Antibody Fv mutants against the ascorbate-specific PTS system EIIA component

The site on this Faecalicoccus protein, the EIIA component of the ascorbate-specific PTS system, poses a mixed chemical problem. Hydrophobic side chains lie among charged residues and exposed backbone, so an antibody must cover nonpolar surface without stranding polar groups away from water. The structures and binding effects described here all come from computation, not from experiment.

Target sequence: MGDCLFDSNTIQVMDHIDSLSEGIELGAKLLLDNGYTESSYSAALLRNFEEYGSKFMVSPFIILPHARPEQGVLKSGISIILLQQSFYYRECNEPIRLIVILAAQDSKTHLRYLKTLSEIFMNEQKLKRILSSHTKEQLYMELTDC

Starting Fv: VH: QVQLQESGPGLVKPSETLSLTCTVSGFEVISAQHHWVRQAPGKGLEWLGVILPMEYAIYNTPFTSRLTISVDTSKNQFSLKLSSVTAADTAVYYCARSEFNEDYHWGQGTLVTVSS VL: EIVLTQSPDFQSVTPKEKVTITCRASQSVGTSLHWYQQKPDQSPKLLIKHASTLVSGIPSRFSGSGSGTDFTLTINSLEAEDAATYYCQQGLTLLVTFGQGTKLEIK

Predicted complex (target, then binder):
């Protein structure tokens, strides 16, 4: 589970957000600042979210924003923003607690990330421990089973 | 290129469970959202529900007690089960896939008749 | 639930004429409004996505406009093959809704 997919430098816990784009901007900045993406990828993420936001929902609590690799992925990586307070997206009335941004260099990597994240987040007890994390260190430990 | 194909019995008896399967080709079923939509004869399109990549389903309100949508990742399929059917459930049933950057891709549809 | 109301329900039209179909949403959907064409015994076919973006391969006589709650599909010079039922669909929410449909027939 959590082999090399997660980087503690691209993981953050926040109390709340005023908009979902605020959380996506932070997650995109974590990837940019740590060398996973170019600024063009951040712009692509926000544009895709603005147009297609509900289509990035993968599960209760979880959205998975992403863009095409050619839009600025330098190396494959993931950023995770955990919200202490649920954010309700538009009128779908589904709570968001995890903003998981994928930067995958190709479709095989993208699918591998989806499968790994599915194994983690579909485990009800593991997801509960993840959502109950209060610090990025706790969150990283639960994601990697350290 | 994605292709979707519905399969299942064309005739179901009242009070039984209508069961359909959609086979997805060209893309992984876990990489997008997948929908069931139906159309009663001479009527409009009615959205039934969606299943998300991590196998969570959201149902249209009238169907929440009777409808189950599920995924079989090993066969790259998703399925519909609608319990306690009546003649009102006679319709063409479509499966569909929605990409975040792409149009909806629709199956050909399969007619299911609910009759004694 | 976001209700979409199309107008008219039915229209008999002469070829070469301009046809306008409207869709009104019960609450704002931004530009997350899509138009479909459905011919008898066929699955729905996407014409316009995101209110105004023409899907590749769709004839340029089709266009869409609007945002928020009021949307319009226009067929600028109707052809016989355009006889079909047209649906709007909102994609803003996970709970997807369709308009009731507009049937176009050729006189």
């Amino acid at each position: 589970m959590g082999d090399c997919l997660f980087d503690s430098n691209t993981i953050q816990v926040m109390d709340h957000i005023d908009s979902l784009s605020e959380g996506i901007e932070l997650g995109a900045k974590l990837l940019l600042d740590n060398g996973y993406t170019e600024s063009s990828y951040s712009a692509a993420l926000l544009r895709n979210f603005e147009e297609y936001g509900s289509k990035f929902m993968v599960s209760p609590f979880i959205i998975l924003p992403h863009a095409r690799p050619e839009q600025g992925v330098l190396k494959s990586g993931i950023s995770i923003i955990l919200l202490q307070q649920s954010f309700y997206y538009r009128e779908c009335n589904e709570p968001i607690r995890l903003i998981v941004i994928l930067a995958a260099q190709d479709s095989k990597t993208h699918l591998r990330y989806l499968k790994t994240l599915s194994e983690i987040f579909m485990n009800e007890q593991k997801l509960k421990r993840i959502l109950s994390s209060h610090t990025k260190e706790q969150l990283y430990m639960e994601l990697t089973d350290c | 290129q994605v292709q979707l194909q519905e399969s299942g019995p064309g005739l179901v008896k009242p009070s039984e469970t209508l069961s359909l399967t959609c086979t997805v080709s060209g893309f992984e079923v876990i990489s997008a959202q997948h929908h069931w939509v139906r159309q009663a004869p001479g009527k409009g399109l009615e959205w039934l529900g969606v299943i998300l990549p991590m196998e969570y389903a959201i149902y249209n309100t009238p169907f929440t007690s009777r409808l189950t949508i599920s995924v079989d990742t090993s066969k790259n399929q998703f399925s519909l089960k609608l319990s306690s059917v009546t003649a009102a459930d006679t319709a063409v049933y479509y499966c569909a896939r929605s990409e975040f950057n792409e149009d909806y891709h629709w199956g050909q549809g399969t007619l299911v008749t609910v009759s004694s | 639930e976001i209700v979409l109301t199309q107008s008219p329900d039915f229209q008999s039209v002469t070829p070469k004429e301009k046809v306008t179909i409207t869709c009104r949403a019960s609450q704002s959907v931004g530009t997350s409004l899509h138009w479909y064409q459905q011919k008898p015994d066929q699955s729905p076919k996407l014409l316009i996505k995101h209110a105004s973006t023409l899907v590749s391969g769709i004839p340029s006589r089709f266009s869409g406009s609007g945002s928020g709650t009021d949307f319009t599909l226009t067929i600028n010079s109707l052809e016989a093959e355009d006889a079909a039922t047209y649906y709007c669909q909102q994609g803003l929410t996970l709970l997807v809704t369709f308009g009731q449909g507009t049937k176009l027939e050729i006189k």

Numbering is sequential along each chain. Antibody residues are labelled heavy or light, and each mutant is made from and compared with the running best.

1. The light L92R mutant is predicted to be inconsequential, and the starting design remains the running best. In CDR-L3, arginine gives up leucine's contact with target Arg90 for a salt bridge to target Glu91 and a hydrogen bond to the backbone of target Glu50. Losses nearby may offset these gains: light His50 leaves target Tyr52, and light Gly91 loses its hydrogen bond to target Ser54.

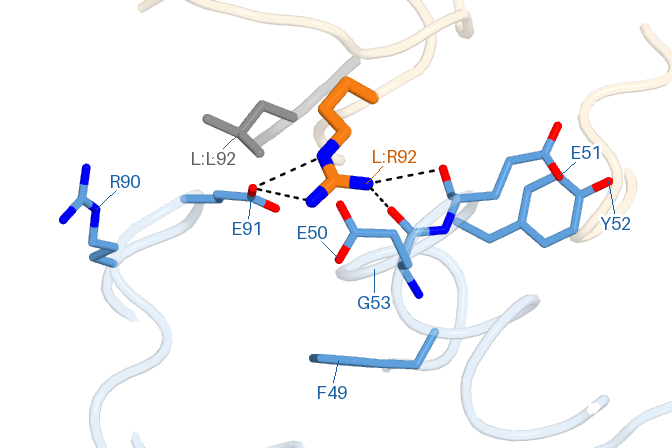
Light L92R near target Glu50, Arg90 and Glu91, with the old side chain in gray, the new in orange and target residues in blue. These views use one predicted model apiece and draw its polar contacts as dashes; a bond that most other predictions lack is treated as absent in the text.

2. Heavy M54F modifies CDR-H2, and predicted affinity rises. Like methionine, phenylalanine lies against target Val58, Ser59, Leu117, Ser118, Phe121 and Met122, and its backbone hydrogen-bonds to that of Val58. Since the partners are unchanged, the likely advantage is that a rigid ring fills this largely hydrophobic pocket better than a flexible chain. The mutation is carried forward.

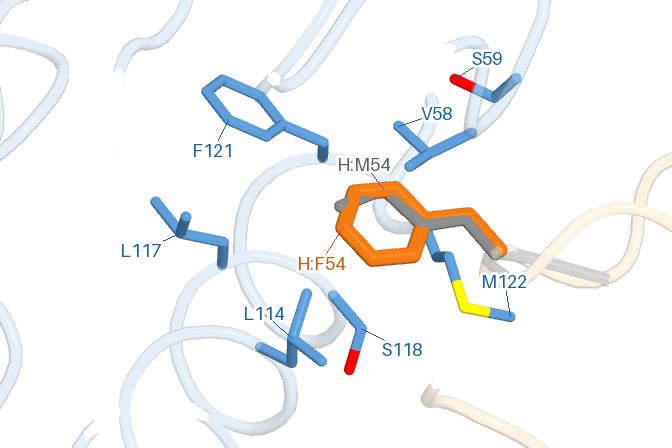
Heavy M54F among target Val58, Leu117, Ser118, Phe121 and Met122.

3. Carrying heavy P53W, the Fv is expected to bind far more weakly than the running best, and the mutation is dropped. Tryptophan keeps proline's contact with target Val58, but heavy Phe54 leaves target Ser59, and heavy Gln33 loses its hydrogen bonds to the backbone of target Ser54 and Met57. Replacing a compact, constrained residue with a bulky one may distort CDR-H2, although the contacts alone do not establish the cause.

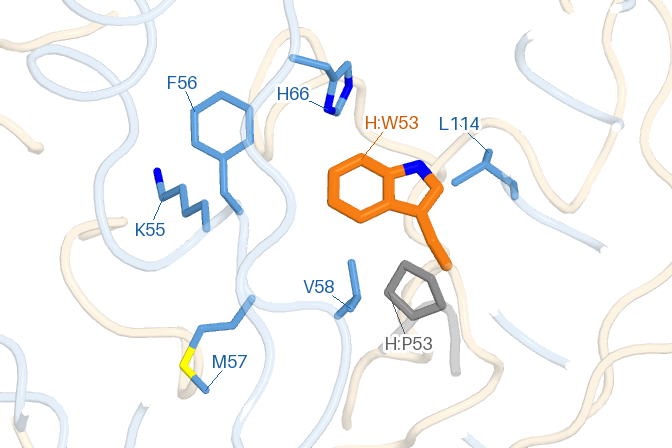
Heavy P53W beside target Phe56, Met57 and Val58.

4. For light Q27Y, the computed verdict is neutral, so the running best stands. Glutamine in CDR-L1 only grazes target Glu91, whereas tyrosine rests against it. A ring laid on a charged, probably exposed side chain appears to add little.

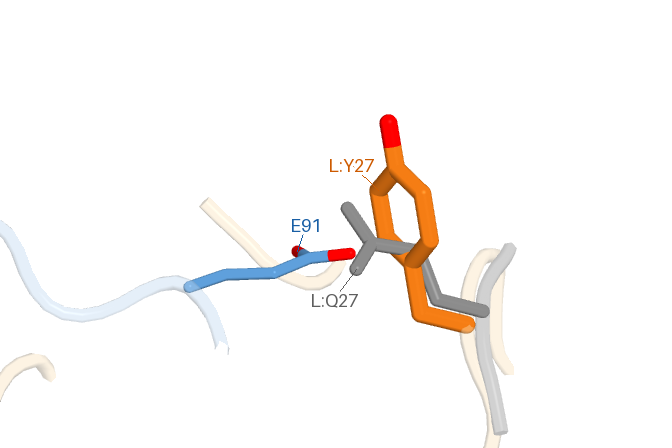
Light Q27Y beside target Glu91.

5. With light L92K, modelled affinity rises, and this mutant becomes the running best. Lysine contacts target Glu91, whereas leucine touched target Arg90 and bonded through its backbone to target Ser54. The backbone of light Gly91 gains a hydrogen bond to target Lys55, while heavy Gln33 loses its bonds to target Ser54 and Met57. A positive charge plausibly suits the nearby glutamate, but charge cannot be the whole explanation, since arginine brings no gain in mutant 1.

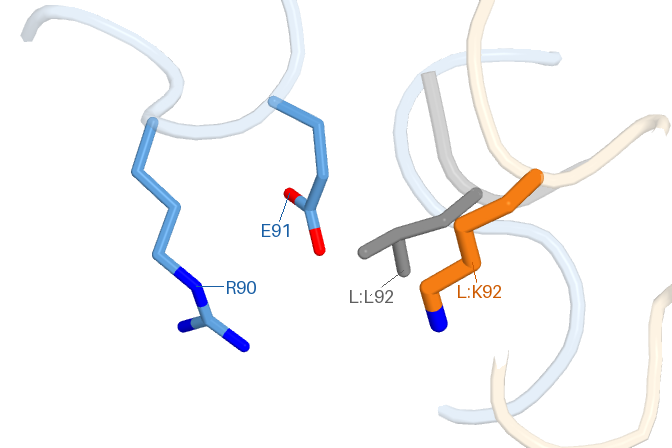
Light L92K near target Arg90 and Glu91.

6. An Fv bearing heavy N101M is predicted to be a far weaker binder, and asparagine stays. This CDR-H3 residue moves its contact from target Tyr52 to target Lys55, which loses its interactions with heavy Gln33 and heavy Glu102. Heavy Glu102 also ends up close to target Glu51, so repulsion between the carboxylates may contribute to the penalty.

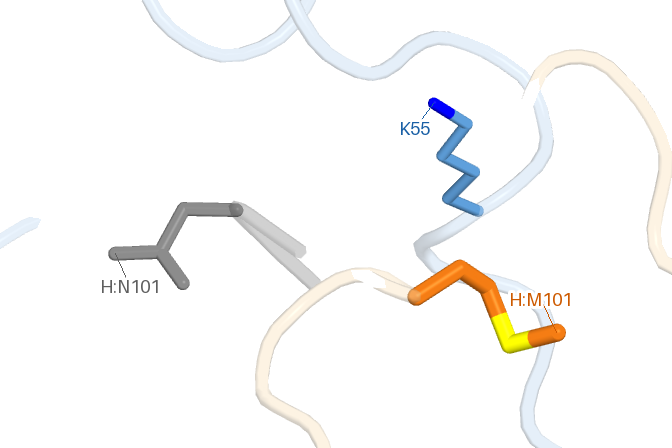
Heavy N101M near target Lys55, with the old binder laid onto the new pose.

7. The heavy E99A mutant is computed to be beneficial and is carried forward. The CDR-H3 glutamate has no stable target contact, and alanine only brushes target Lys55, so the effect is probably indirect. Heavy Gln33 trades its hydrogen bond to the backbone of target Lys55 for its earlier bonds to target Ser54 and Met57. Removing a carboxylate with no target partner may ease the cost of shedding water and let neighbouring residues settle.

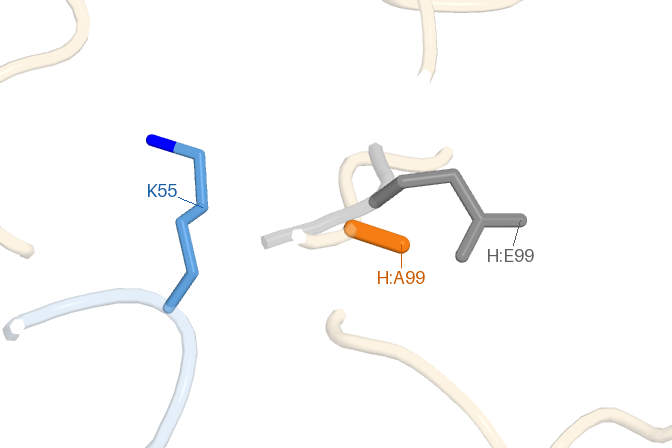
Heavy E99A near target Lys55.

8. Heavy F54K alters CDR-H2, and predicted affinity falls steeply, so phenylalanine is retained. The mutant cannot be placed reliably on the target, leaving its contacts unknown. The pocket that accepts methionine or phenylalanine, lined by target Val58, Leu117, Phe121 and Met122, presumably offers little compensation for burying a charge.

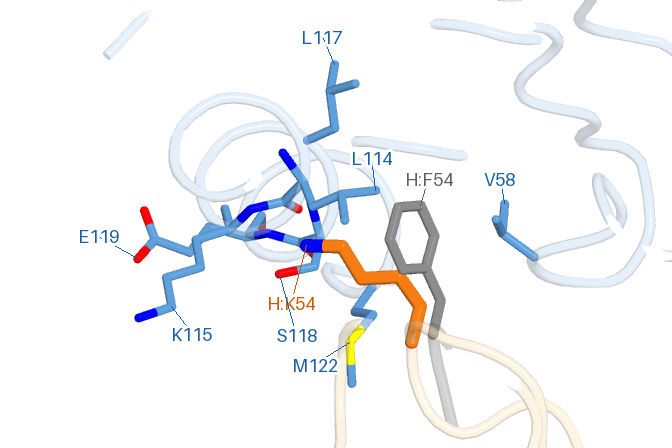
Heavy F54K laid onto the earlier design's pose, near target Val58, Leu117, Ser118 and Met122.

9. Carrying heavy Q33L, the Fv is expected to bind much more weakly, and the running best is unchanged. The CDR-H1 glutamine hydrogen-bonds to the backbone of target Ser54 and Met57 and lies against target Lys55. Leucine's side chain cannot form such bonds and scarcely reaches that lysine. The Fv shifts, separating heavy Ile30 from target Leu114 and heavy Leu52 from target Ser59, which suggests that the amide helps to position it.

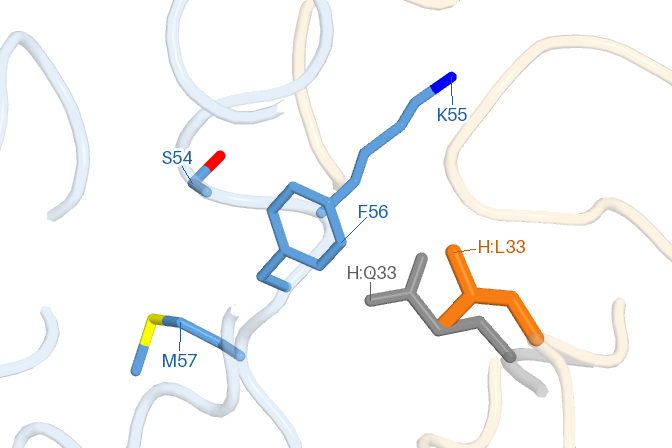
Heavy Q33L beside target Ser54, Lys55, Phe56 and Met57.

10. The predicted effect of light K92R is negligible, and lysine stays. In this background, either residue hydrogen-bonds to the backbone of target Glu50 and, through its own backbone, to target Ser54. Arginine adds a salt bridge to target Glu91, again without evident benefit, perhaps because water competes for both charges.

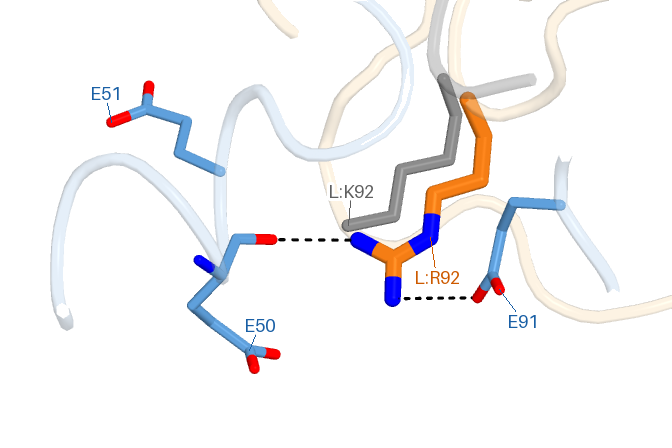
Light K92R near target Glu50, Glu51 and Glu91.

11. Heavy F100Y modifies CDR-H3, and computed affinity holds steady, so the mutation is not kept. Tyrosine preserves phenylalanine's contacts with target Asn48, Tyr52, Phe56 and His66 but loses target Ala67. Its hydroxyl seems to be tolerated without finding a hydrogen-bond partner on the target.

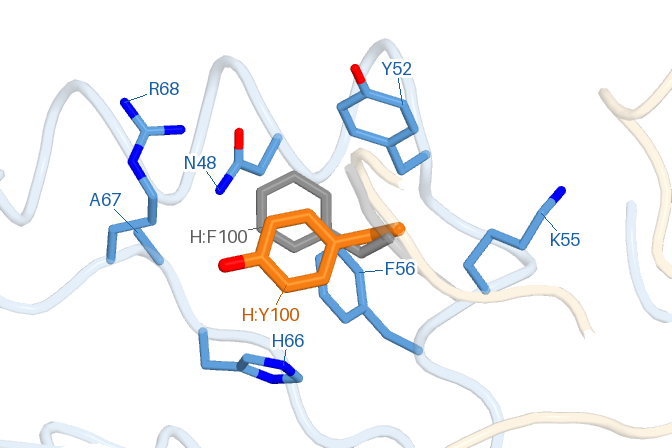
Heavy F100Y among target Asn48, Tyr52, Phe56, His66 and Ala67.

12. With light T31S, the Fv is predicted to bind no differently from the running best, which keeps threonine. Neither side chain at this CDR-L1 position makes lasting contact with the target, so the lost methyl group probably has little to contribute.

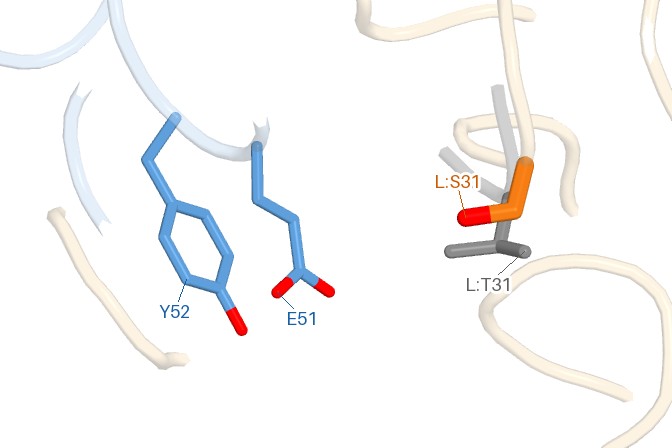
Light T31S with target Glu51 and Tyr52.

13. The light S32Q mutant is modelled as inconsequential and is set aside. Serine in CDR-L1 just reaches target Glu51, while the longer glutamine lies against it and hydrogen-bonds to its backbone. The cost of ordering a flexible side chain may cancel the value of that bond.

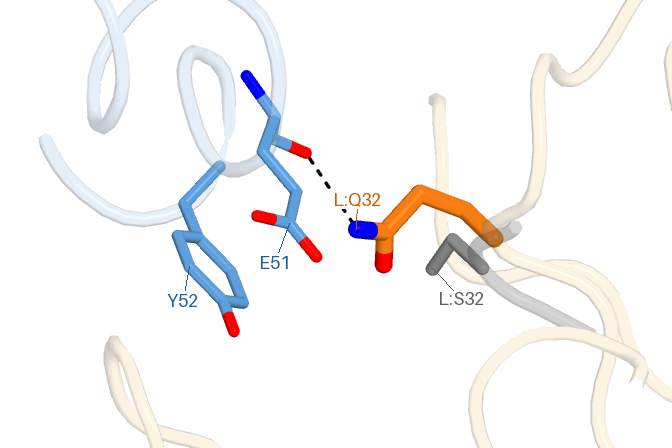
Light S32Q near target Glu51 and Tyr52.

14. When heavy F100P is introduced, predicted affinity holds steady, and phenylalanine remains. Proline keeps the contacts with target Tyr52 and Phe56 and adds target Lys55, but gives up target Asn48, His66 and Ala67. Light Lys92 also loses its bond to target Glu50. The contacts do not explain this tolerance, though a stiffer CDR-H3 might compensate for the smaller ring.

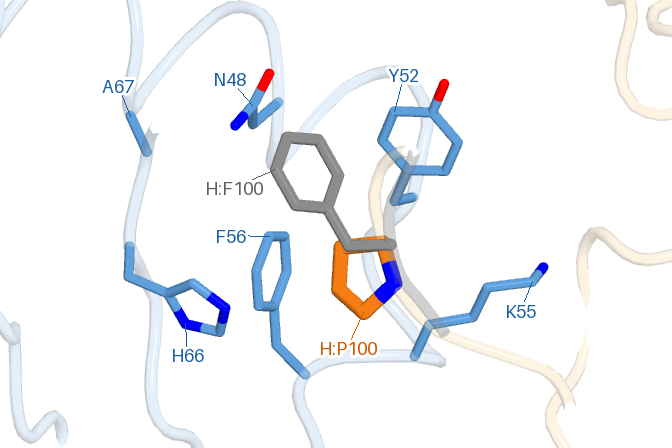
Heavy F100P near target Tyr52, Lys55, Phe56 and His66.

The best design overall is mutant 7, which combines heavy M54F/E99A with light L92K and is predicted to bind far better than the starting Fv.

Final Fv: VH: QVQLQESGPGLVKPSETLSLTCTVSGFEVISAQHHWVRQAPGKGLEWLGVILPFEYAIYNTPFTSRLTISVDTSKNQFSLKLSSVTAADTAVYYCARSAFNEDYHWGQGTLVTVSS VL: EIVLTQSPDFQSVTPKEKVTITCRASQSVGTSLHWYQQKPDQSPKLLIKHASTLVSGIPSRFSGSGSGTDFTLTINSLEAEDAATYYCQQGKTLLVTFGQGTKLEIK

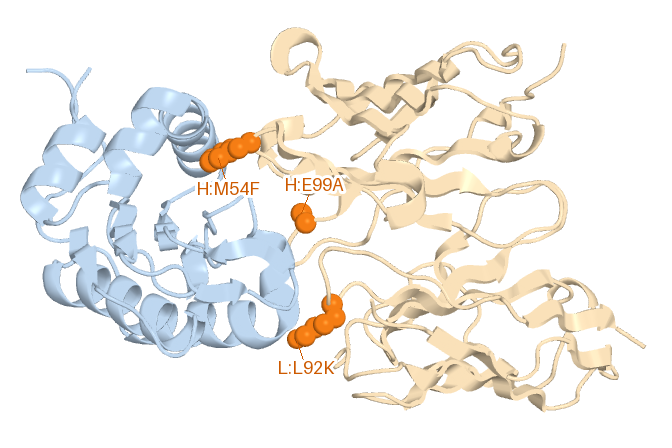
The final complex, with the target in pale blue, the Fv in pale orange and the side chains of heavy M54F/E99A and light L92K as orange spheres.

Against this target, the predictions favor a large hydrophobic residue at heavy 54, with phenylalanine ahead of methionine, for the pocket between target Val58 and the helix bearing Leu117 to Met122. They also favor glutamine at heavy 33 to bond with the target backbone around Ser54 to Met57. In support, they prefer proline at heavy 53, asparagine at heavy 101 and a small, neutral alanine at heavy 99. Lysine improves on leucine at light 92, near target Glu50 and Glu91, and arginine does about as well as lysine in the final background. Heavy 100 covers target Tyr52 and Phe56 and accepts phenylalanine, tyrosine or proline, while added CDR-L1 contacts bring no predicted gain. The changes to avoid are a positive charge at heavy 54, a bulky ring at heavy 53, and hydrophobic replacements for the amides at heavy 33 and heavy 101.